# Designing a minibinder for Bacillus shikimate kinase

The target is shikimate kinase from Bacillus: MKSIYITGYMGVGKTTIGKALSKELHMEVVDTDQKIEEQKEKAIRYIFAEEGEMAFREYESEMLRSLPVQNVIMTTGGGIIEREENRKWMKENGTVVYLYCDPHVIAERLREDTTRPLFQKKDIDAFITKFESRRAYYEEADIHIDTTNKSVKQIMNELKQKINE

The starting binder, our first reference: MELSKEDLQKVLHTFLQRMIAFGPKNINLKKIKELLREALIANGYSENVDEYVEKYLDEVIEFYAAYLR

Folding the sequences together gives this model.
């Protein structure tokens, strides 16, 4: 079976859906950001801070090309779609799934998460603007799933149906 | 010496604004520290600013990385 690339903005639930799909399809799930951290022995935040975004995007592209094109589900970082070469690679070598969630719903989830520094309400506009700058790239995906206010079970039913089409 | 949750949010907001104005793709660790220092001073924390920078740097780096990812 062709590998499956799960894309979407931060907070949409890519990891949760990737794990559920792994169980349903009996396919291994890997996270590209986690694989980069393992290979570099360095947290992504320090890659950004010490080496810069450009270096991280190179590592991201290299990691993407190093992963199997069959029998693997890959959860990807929110920015993986910014580079055209990554978008082309994923579409040519697997099935691209875009998980969409209303960014205002994501922002509310992030405000309720007490384990992270809370953004002020006025900072949410910057994060929504960042999402909108990426939207057209996400929409190049083969399969689009609107996850807004849906259970994992509902999302999985839709995803299984679309994968079989 | 800790910032209140409200004051930390104000500092992070100031940092975000300055980071965006500077151009987030051209920022390194030295510049992150500089912008955090400026954000602290702008919000009234000019005394012991270096201690505040050291205390909150990791959290600011996480904030910066989350914006870019």
């Amino acid at each position: 079976m062709k590998s499956i690339y799960i894309t979407g903005y931060m907070g949409v639930g890519k990891t949760t859906i990737g794990k559920a799909l792994s169980k349903e399809l009996h396919m291994e799930v890997v996270d590209t950001d986690q694989k980069i951290e393992e290979q570099k022995e360095k947290a992504i935040r320090y890659i950004f801070a010490e080496e810069g975004e450009m270096a991280f995007r190179e590592y991201e592209s290299e990691m993407l090309r190093s992963l199997p094109v069959q029998n693997v589900i890959m959860t990807t970082g929110g920015g993986i779609i910014e580079r055209e070469e990554n978008r082309k690679w994923m579409k040519e070598n697997g099935t691209v799934v875009y998980l969409y969630c209303d960014p205002h719903v994501i922002a509310e989830r992030l405000r309720e998460d007490t384990t992270r520094p809370l953004f002020q309400k006025k900072d949410i506009d910057a994060f929504i603007t960042k999402f909108e700058s990426r939207r057209a790239y996400y929409e190049e995906a083969d399969i689009h799933i609107d996850t807004t206010n849906k259970s994992v079970k509902q999302i999985m039913n839709e995803l299984k149906q679309k994968i079989n089409e | 010496m800790e910032l209140s949750k409200e004051d930390l949010q104000k500092v992070l907001h100031t940092f975000l604004q300055r980071m965006i104005a500077f151009g987030p793709k051209n920022i390194n660790l030295k510049k992150i520290k500089e912008l955090l220092r400026e954000a602290l001073i702008a919000n009234g924390y000019s005394e012991n600013v270096d201690e505040y920078v050291e205390k909150y740097l990791d959290e600011v780096i996480e904030f910066y990385a989350a914006y870019l990812r």

All structures and binding outcomes here are computed predictions, not measurements.

## 1. p.Lys25Glu/p.Glu59Asp

The binder's loop residue Lys25 rests against target Glu53, while Glu59 in helix 3 grazes target Pro117. What happens if the first reverses its charge and the second shortens?

Predicted affinity hardly moves, so the reference stays. Glu25 keeps only marginal contact with Glu53, Asp59 has no lasting partner, and binder Tyr67 meets target Ala126. Neither original side chain seems essential.

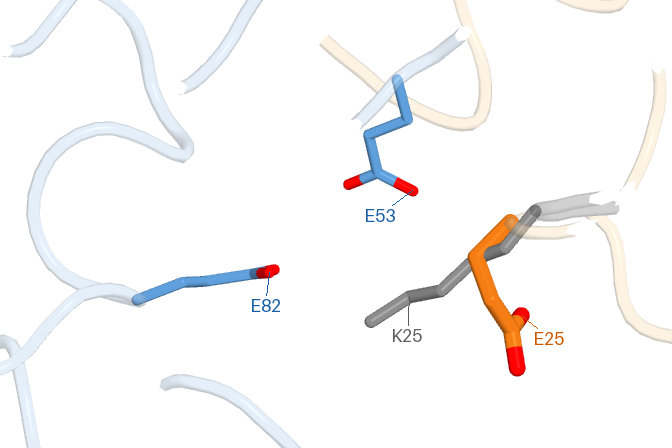
p.Lys25Glu near target Glu53 and Glu82, with the old side chain gray, the new one orange and target residues blue. Dashes in these pictures mark polar contacts in a single prediction; the description keeps to bonds found in a majority of the models.

## 2. p.Arg69Met

The binder's last residue, Arg69, forms a salt bridge with target Asp33 and lies against Ile44 and Phe48, while its backbone hydrogen-bonds to target Gly79 and Arg134. How does uncharged methionine compare?

It is expected to bind about equally well, and is not kept. The Asp33 bridge disappears, as does one between binder Asp58 and target Arg45. Methionine preserves the nonpolar contacts and backbone bonds, which may matter more than charge.

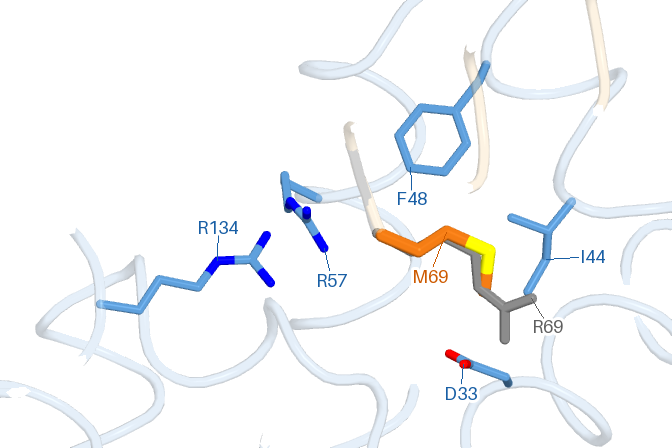
p.Arg69Met among target Asp33, Ile44, Phe48, Arg57 and Arg134.

## 3. p.Ile61Leu

Ile61, in binder helix 3, sits against target Arg45, Tyr46 and Ala49. Does moving its side-chain branch matter?

Little change in affinity is predicted, and Ile61 stays. Leucine holds Arg45 and Tyr46 but lets go of Ala49, while binder Phe63 meets target Pro117. This patch apparently accepts more than one aliphatic shape.

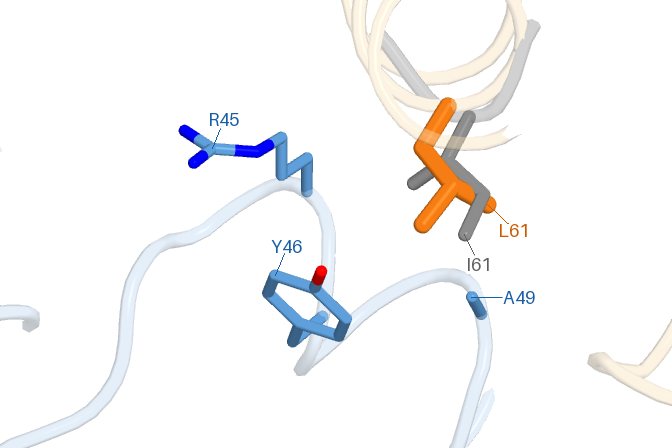
p.Ile61Leu beside target Arg45, Tyr46 and Ala49.

## 4. p.Ile20Leu/p.Tyr67Gln

Ile20 in binder helix 1 skims target Ala126, and Tyr67 in helix 3 skims Ala126 and Lys130. What do leucine and glutamine do here?

The mutant is level with the reference in predicted affinity and is set aside. Leu20 finds no stable partner, and Gln67 makes a backbone hydrogen bond to Lys130. Neither replaced side chain was closely engaged, which probably explains the tolerance.

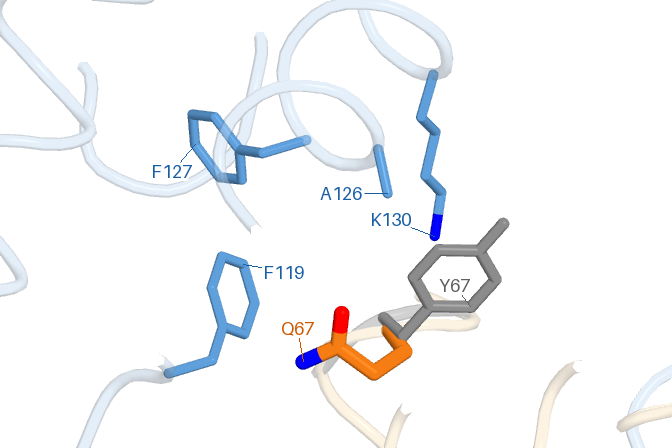
p.Tyr67Gln near target Phe119, Ala126, Phe127 and Lys130.

## 5. p.Glu62Asp/p.Arg69Leu

Glu62 in binder helix 3 only brushes target Arg45, while Arg69 touches target Asp33, Ile44 and Phe48. What follows from a shorter acid and a terminal leucine?

The pair is expected to reduce affinity and is dropped. Asp62 forms a salt bridge with Arg45, and Leu69 adds target Phe56 and a backbone bond to Gly78. The Asp33 bridge and binder Asp58's bridge to Arg45 vanish, but p.Arg69Met lost those harmlessly, so the contacts do not explain this result.

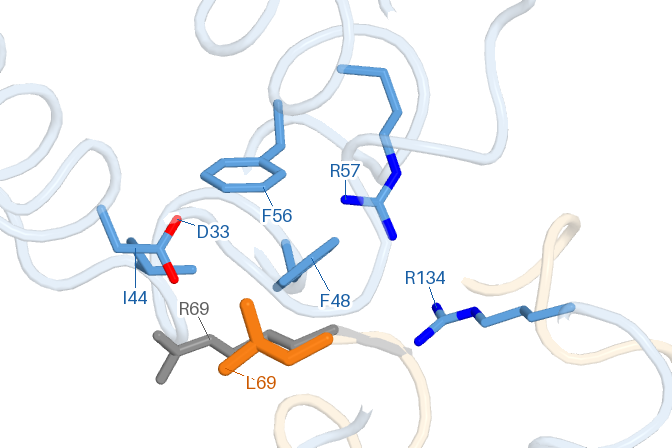
p.Arg69Leu among target Asp33, Ile44, Phe48 and Phe56.

## 6. p.Gln9Asp/p.Arg69Ala

Gln9 in binder helix 1 leans on target Leu118 and Gln120, and Arg69 spans target Asp33, Ile44 and Phe48. What if both shrink?

Predicted affinity holds steady, leaving the reference in place. Asp9 retains Gln120, and Ala69 retains Phe48 and the backbone bond to target Gly79. This suggests that position 69 works largely through its backbone.

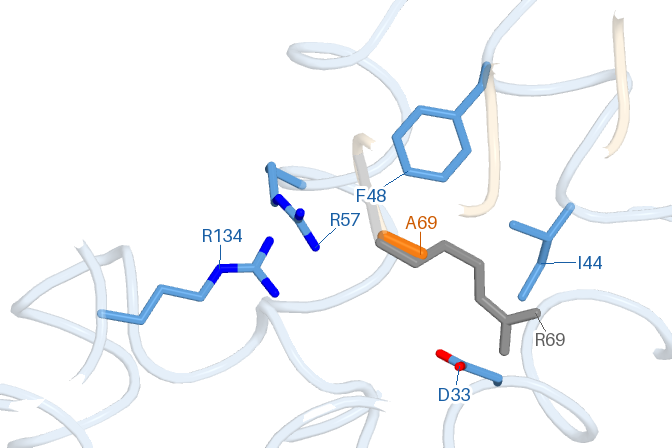
p.Arg69Ala with target Asp33, Ile44, Phe48, Arg57 and Arg134.

## 7. p.His13Ser/p.Leu16Phe

In binder helix 1, His13 touches target Lys122 and hydrogen-bonds to Asp123, which binder Leu16 also contacts. How does a smaller polar residue beside a larger hydrophobic one fare?

The result is a predicted gain, and this mutant becomes the reference. Ser13 keeps the Asp123 bond, and Phe16 extends to target Ala126. Binder Gln17 now engages Lys122 and Asp123, and binder Leu12 reaches target Pro117. The helix may seat better, though neither mutation can be credited alone.

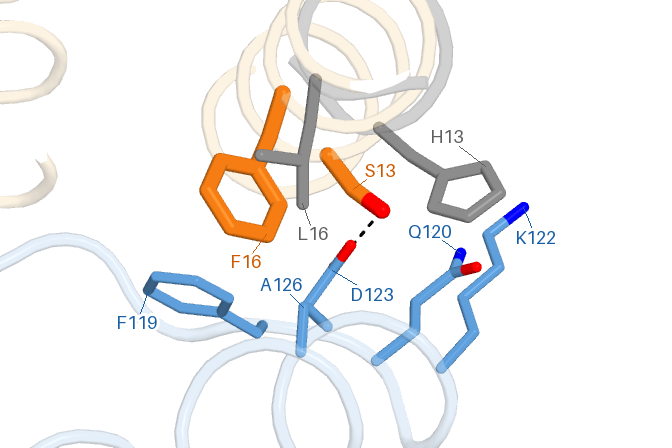
p.His13Ser/p.Leu16Phe facing target Phe119, Gln120, Lys122, Asp123 and Ala126.

## 8. p.Leu68Tyr/p.Arg69Ile

Leu68 ends binder helix 3 against target Phe48 and Glu53, next to Arg69 and its bridge to target Asp33. What do a ring and a branched side chain bring?

Affinity is expected to stay similar, and neither is adopted. Tyr68 trades Glu53 for target Lys130, while Ile69 loses Asp33 and reaches target Phe56. Both still touch Phe48 and make backbone hydrogen bonds, which may be enough.

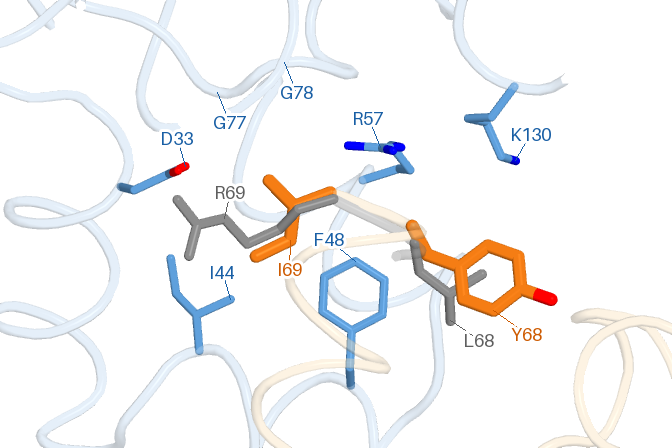
p.Leu68Tyr/p.Arg69Ile near target Asp33, Ile44, Phe48, Arg57 and Lys130.

## 9. p.Gln17Met/p.Asp58Ala

Gln17 in binder helix 1 touches target Lys122 and hydrogen-bonds to Asp123. Asp58 in helix 3 hydrogen-bonds to target Tyr46. What if both become nonpolar?

A large predicted loss rules the mutant out. Met17 still touches Lys122 but cannot supply the hydrogen bond, and Ala58 scarcely reaches Tyr46. Losing polar anchors on both helices is the likely cause, though their shares are unknown.

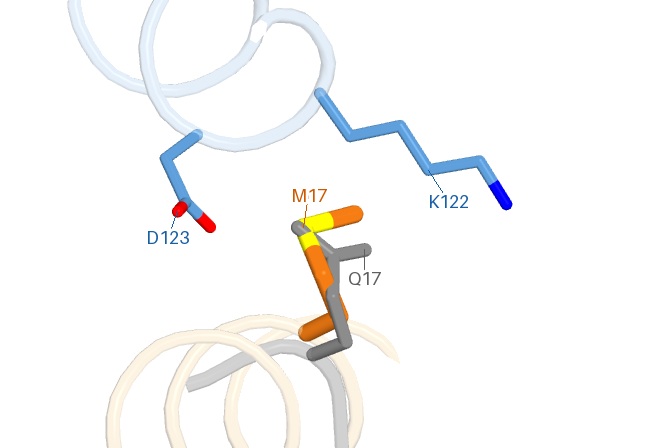
p.Gln17Met beside target Lys122 and Asp123.

## 10. p.Leu29Lys

Leu29 in binder helix 2 rests on target Ala49, and their backbones share a hydrogen bond. Does a positive charge make a difference?

Predicted affinity is essentially unchanged, so Leu29 remains. Lysine preserves both interactions and adds a salt bridge to target Glu50. The cost of drawing charged groups away from water may offset that attraction.

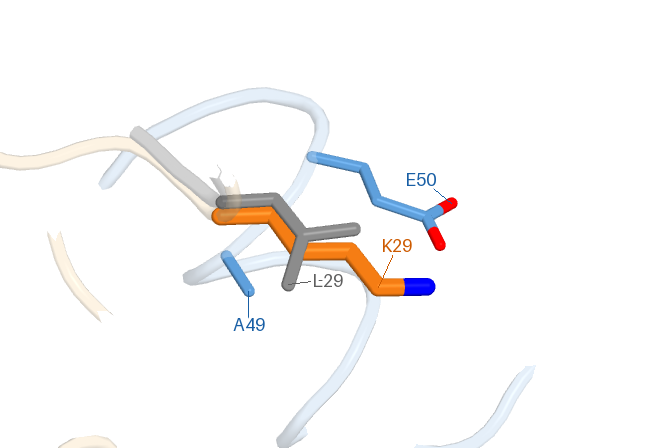
p.Leu29Lys beside target Ala49 and Glu50.

## 11. p.Lys25Asn/p.Tyr64Ile

Binder Lys25 contacts target Glu53, and Tyr64 in helix 3 lies against target Phe48. How do asparagine and isoleucine compare?

Together they are expected to reduce affinity, and the reference stands. Asn25 only grazes Glu53, and Ile64 makes no persistent contact. Since position 25 tolerated glutamate, isoleucine at 64 is the likelier cause, although this mutant does not isolate it.

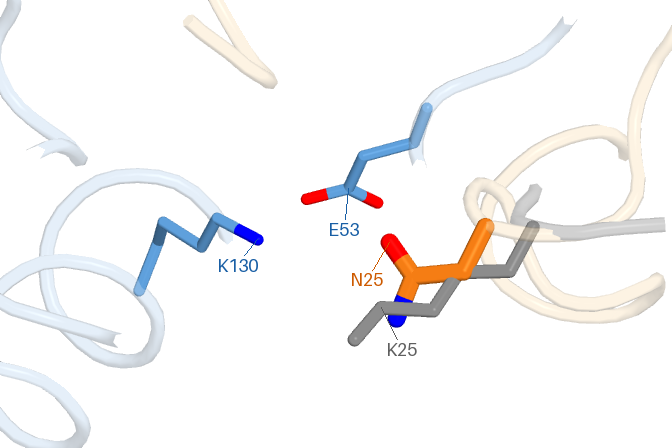
p.Lys25Asn near target Glu53 and Lys130.

## 12. p.Ile32Val

Ile32 in binder helix 2 touches target Ala49. What is the effect of trimming one carbon?

The answer is a predicted loss, so isoleucine stays. Valine no longer holds contact with Ala49. Because alanine projects so little from the target helix, the binder probably has to supply the reach.

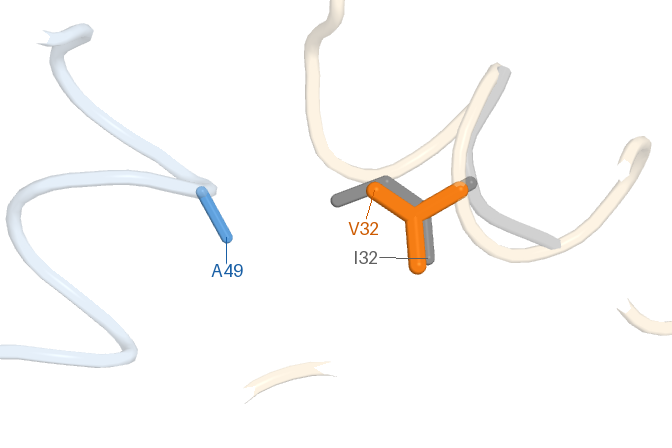
p.Ile32Val opposite target Ala49.

## 13. p.Ile61Met/p.Tyr64Gln

In binder helix 3, Ile61 covers target Arg45, Tyr46 and Ala49, and Tyr64 meets target Phe48. What happens with two more flexible side chains?

This mutant is expected to enhance affinity and becomes the reference. Met61 contacts Arg45 and Tyr46, while Gln64 only skims Phe48 and Ala49. Binder Glu62 gains a bridge to target Arg116, and binder Arg69 reaches target Phe56. Flexibility may let the helix settle better. Either mutation could be responsible, but a ring at 64 is evidently dispensable in this setting.

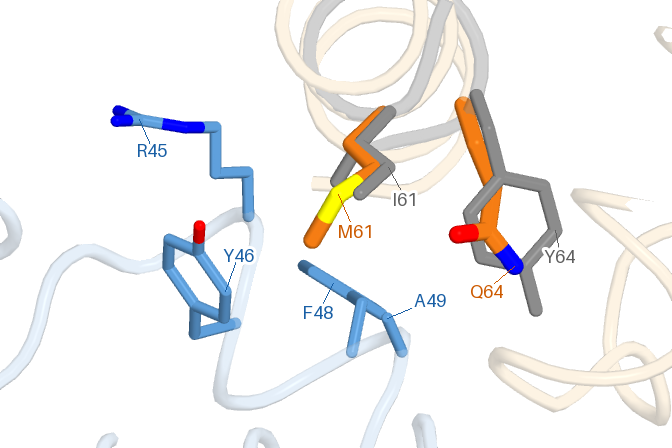
p.Ile61Met/p.Tyr64Gln facing target Arg45, Tyr46, Phe48 and Ala49.

## 14. p.Leu29Phe/p.Ala65Tyr

Binder Leu29 touches target Ala49, and Ala65 in helix 3 sits against target Arg45 and Phe48. What do aromatic rings do at these positions?

They bring a large predicted loss and are discarded. Phe29 adds target Tyr46 and Glu50, while Tyr65 adds target Ile44 and a hydrogen bond to Asp33. However, binder Asp58 and Glu62 lose their salt bridges, and binder Arg69 leaves Ile44. The extra bulk plausibly displaces helix 3.

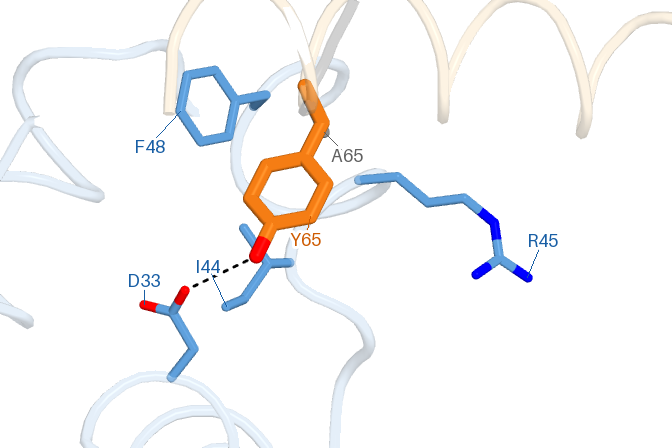
p.Ala65Tyr among target Asp33, Ile44, Arg45 and Phe48.

## 15. p.Phe63Val

Phe63 in binder helix 3 meets Phe119 in a target loop. How does the much smaller valine fare?

It is expected to enhance affinity and is carried into the reference. Val63 contacts target Pro117 instead, and binder Phe16 also reaches that proline, although binder Gln9 leaves it and Glu62 loses its bridge to target Arg116. Less bulk may let the loop fit more snugly.

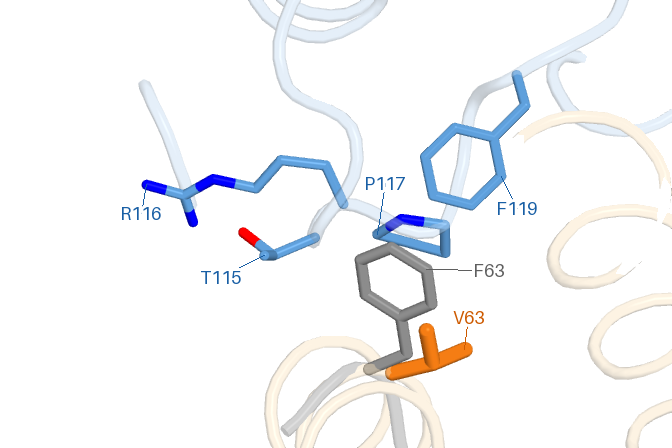
p.Phe63Val beside target Thr115, Arg116, Pro117 and Phe119.

## 16. p.Met61Trp/p.Leu68Phe

Binder Met61 now lies across target Arg45, Tyr46 and Ala49, and Leu68 touches target Phe48. What if both become aromatic?

Predicted affinity falls sharply, and the reference is retained. Trp61 loses Tyr46, whereas Phe68 keeps leucine's contacts. Binder Lys5, Lys25 and Leu29 also lose packing against the target, suggesting a wider shift. Position 68 tolerated tyrosine earlier, so tryptophan is the stronger suspect.

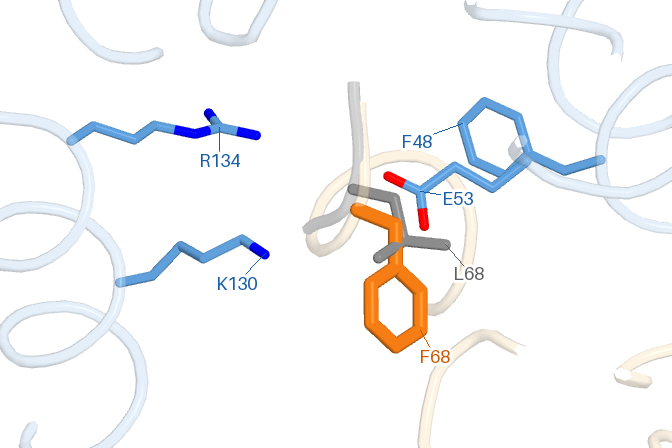
p.Leu68Phe near target Phe48, Glu53, Lys130 and Arg134.

## What the predictions favor

The best design carries p.His13Ser/p.Leu16Phe/p.Ile61Met/p.Phe63Val/p.Tyr64Gln, with a confidently modelled interface and a large predicted gain over the start.

Its sequence: MELSKEDLQKVLSTFFQRMIAFGPKNINLKKIKELLREALIANGYSENVDEYVEKYLDEVMEVQAAYLR

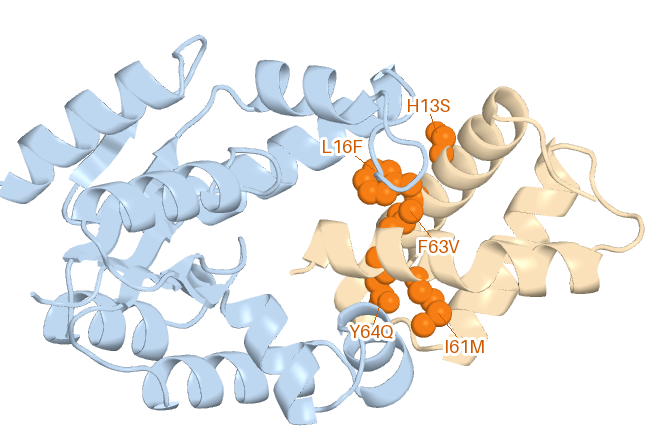
The final complex, with the target pale blue, the binder pale orange and side chains that differ from the start as orange spheres.

Along the target stretch from Pro117 to Ala126, the predictions favor a small polar residue at binder position 13 paired with an aromatic at 16, a hydrogen-bond donor at 17 for target Asp123, and a compact hydrophobic residue at 63.

Against the target helix bearing Arg45, Tyr46, Phe48 and Ala49, they favor isoleucine's reach at binder position 32, aspartate at 58, methionine at 61 paired with glutamine at 64, and a small residue at 65. Binder positions 29, 68 and 69 supply backbone hydrogen bonds and accept some variety in their side chains.

The predictions argue against shortening binder Ile32, removing the polar groups at 17 and 58 together, or introducing paired rings at 29 and 65 or at 61 and 68. Fit appears to matter more to this target than added bulk or an extra salt bridge.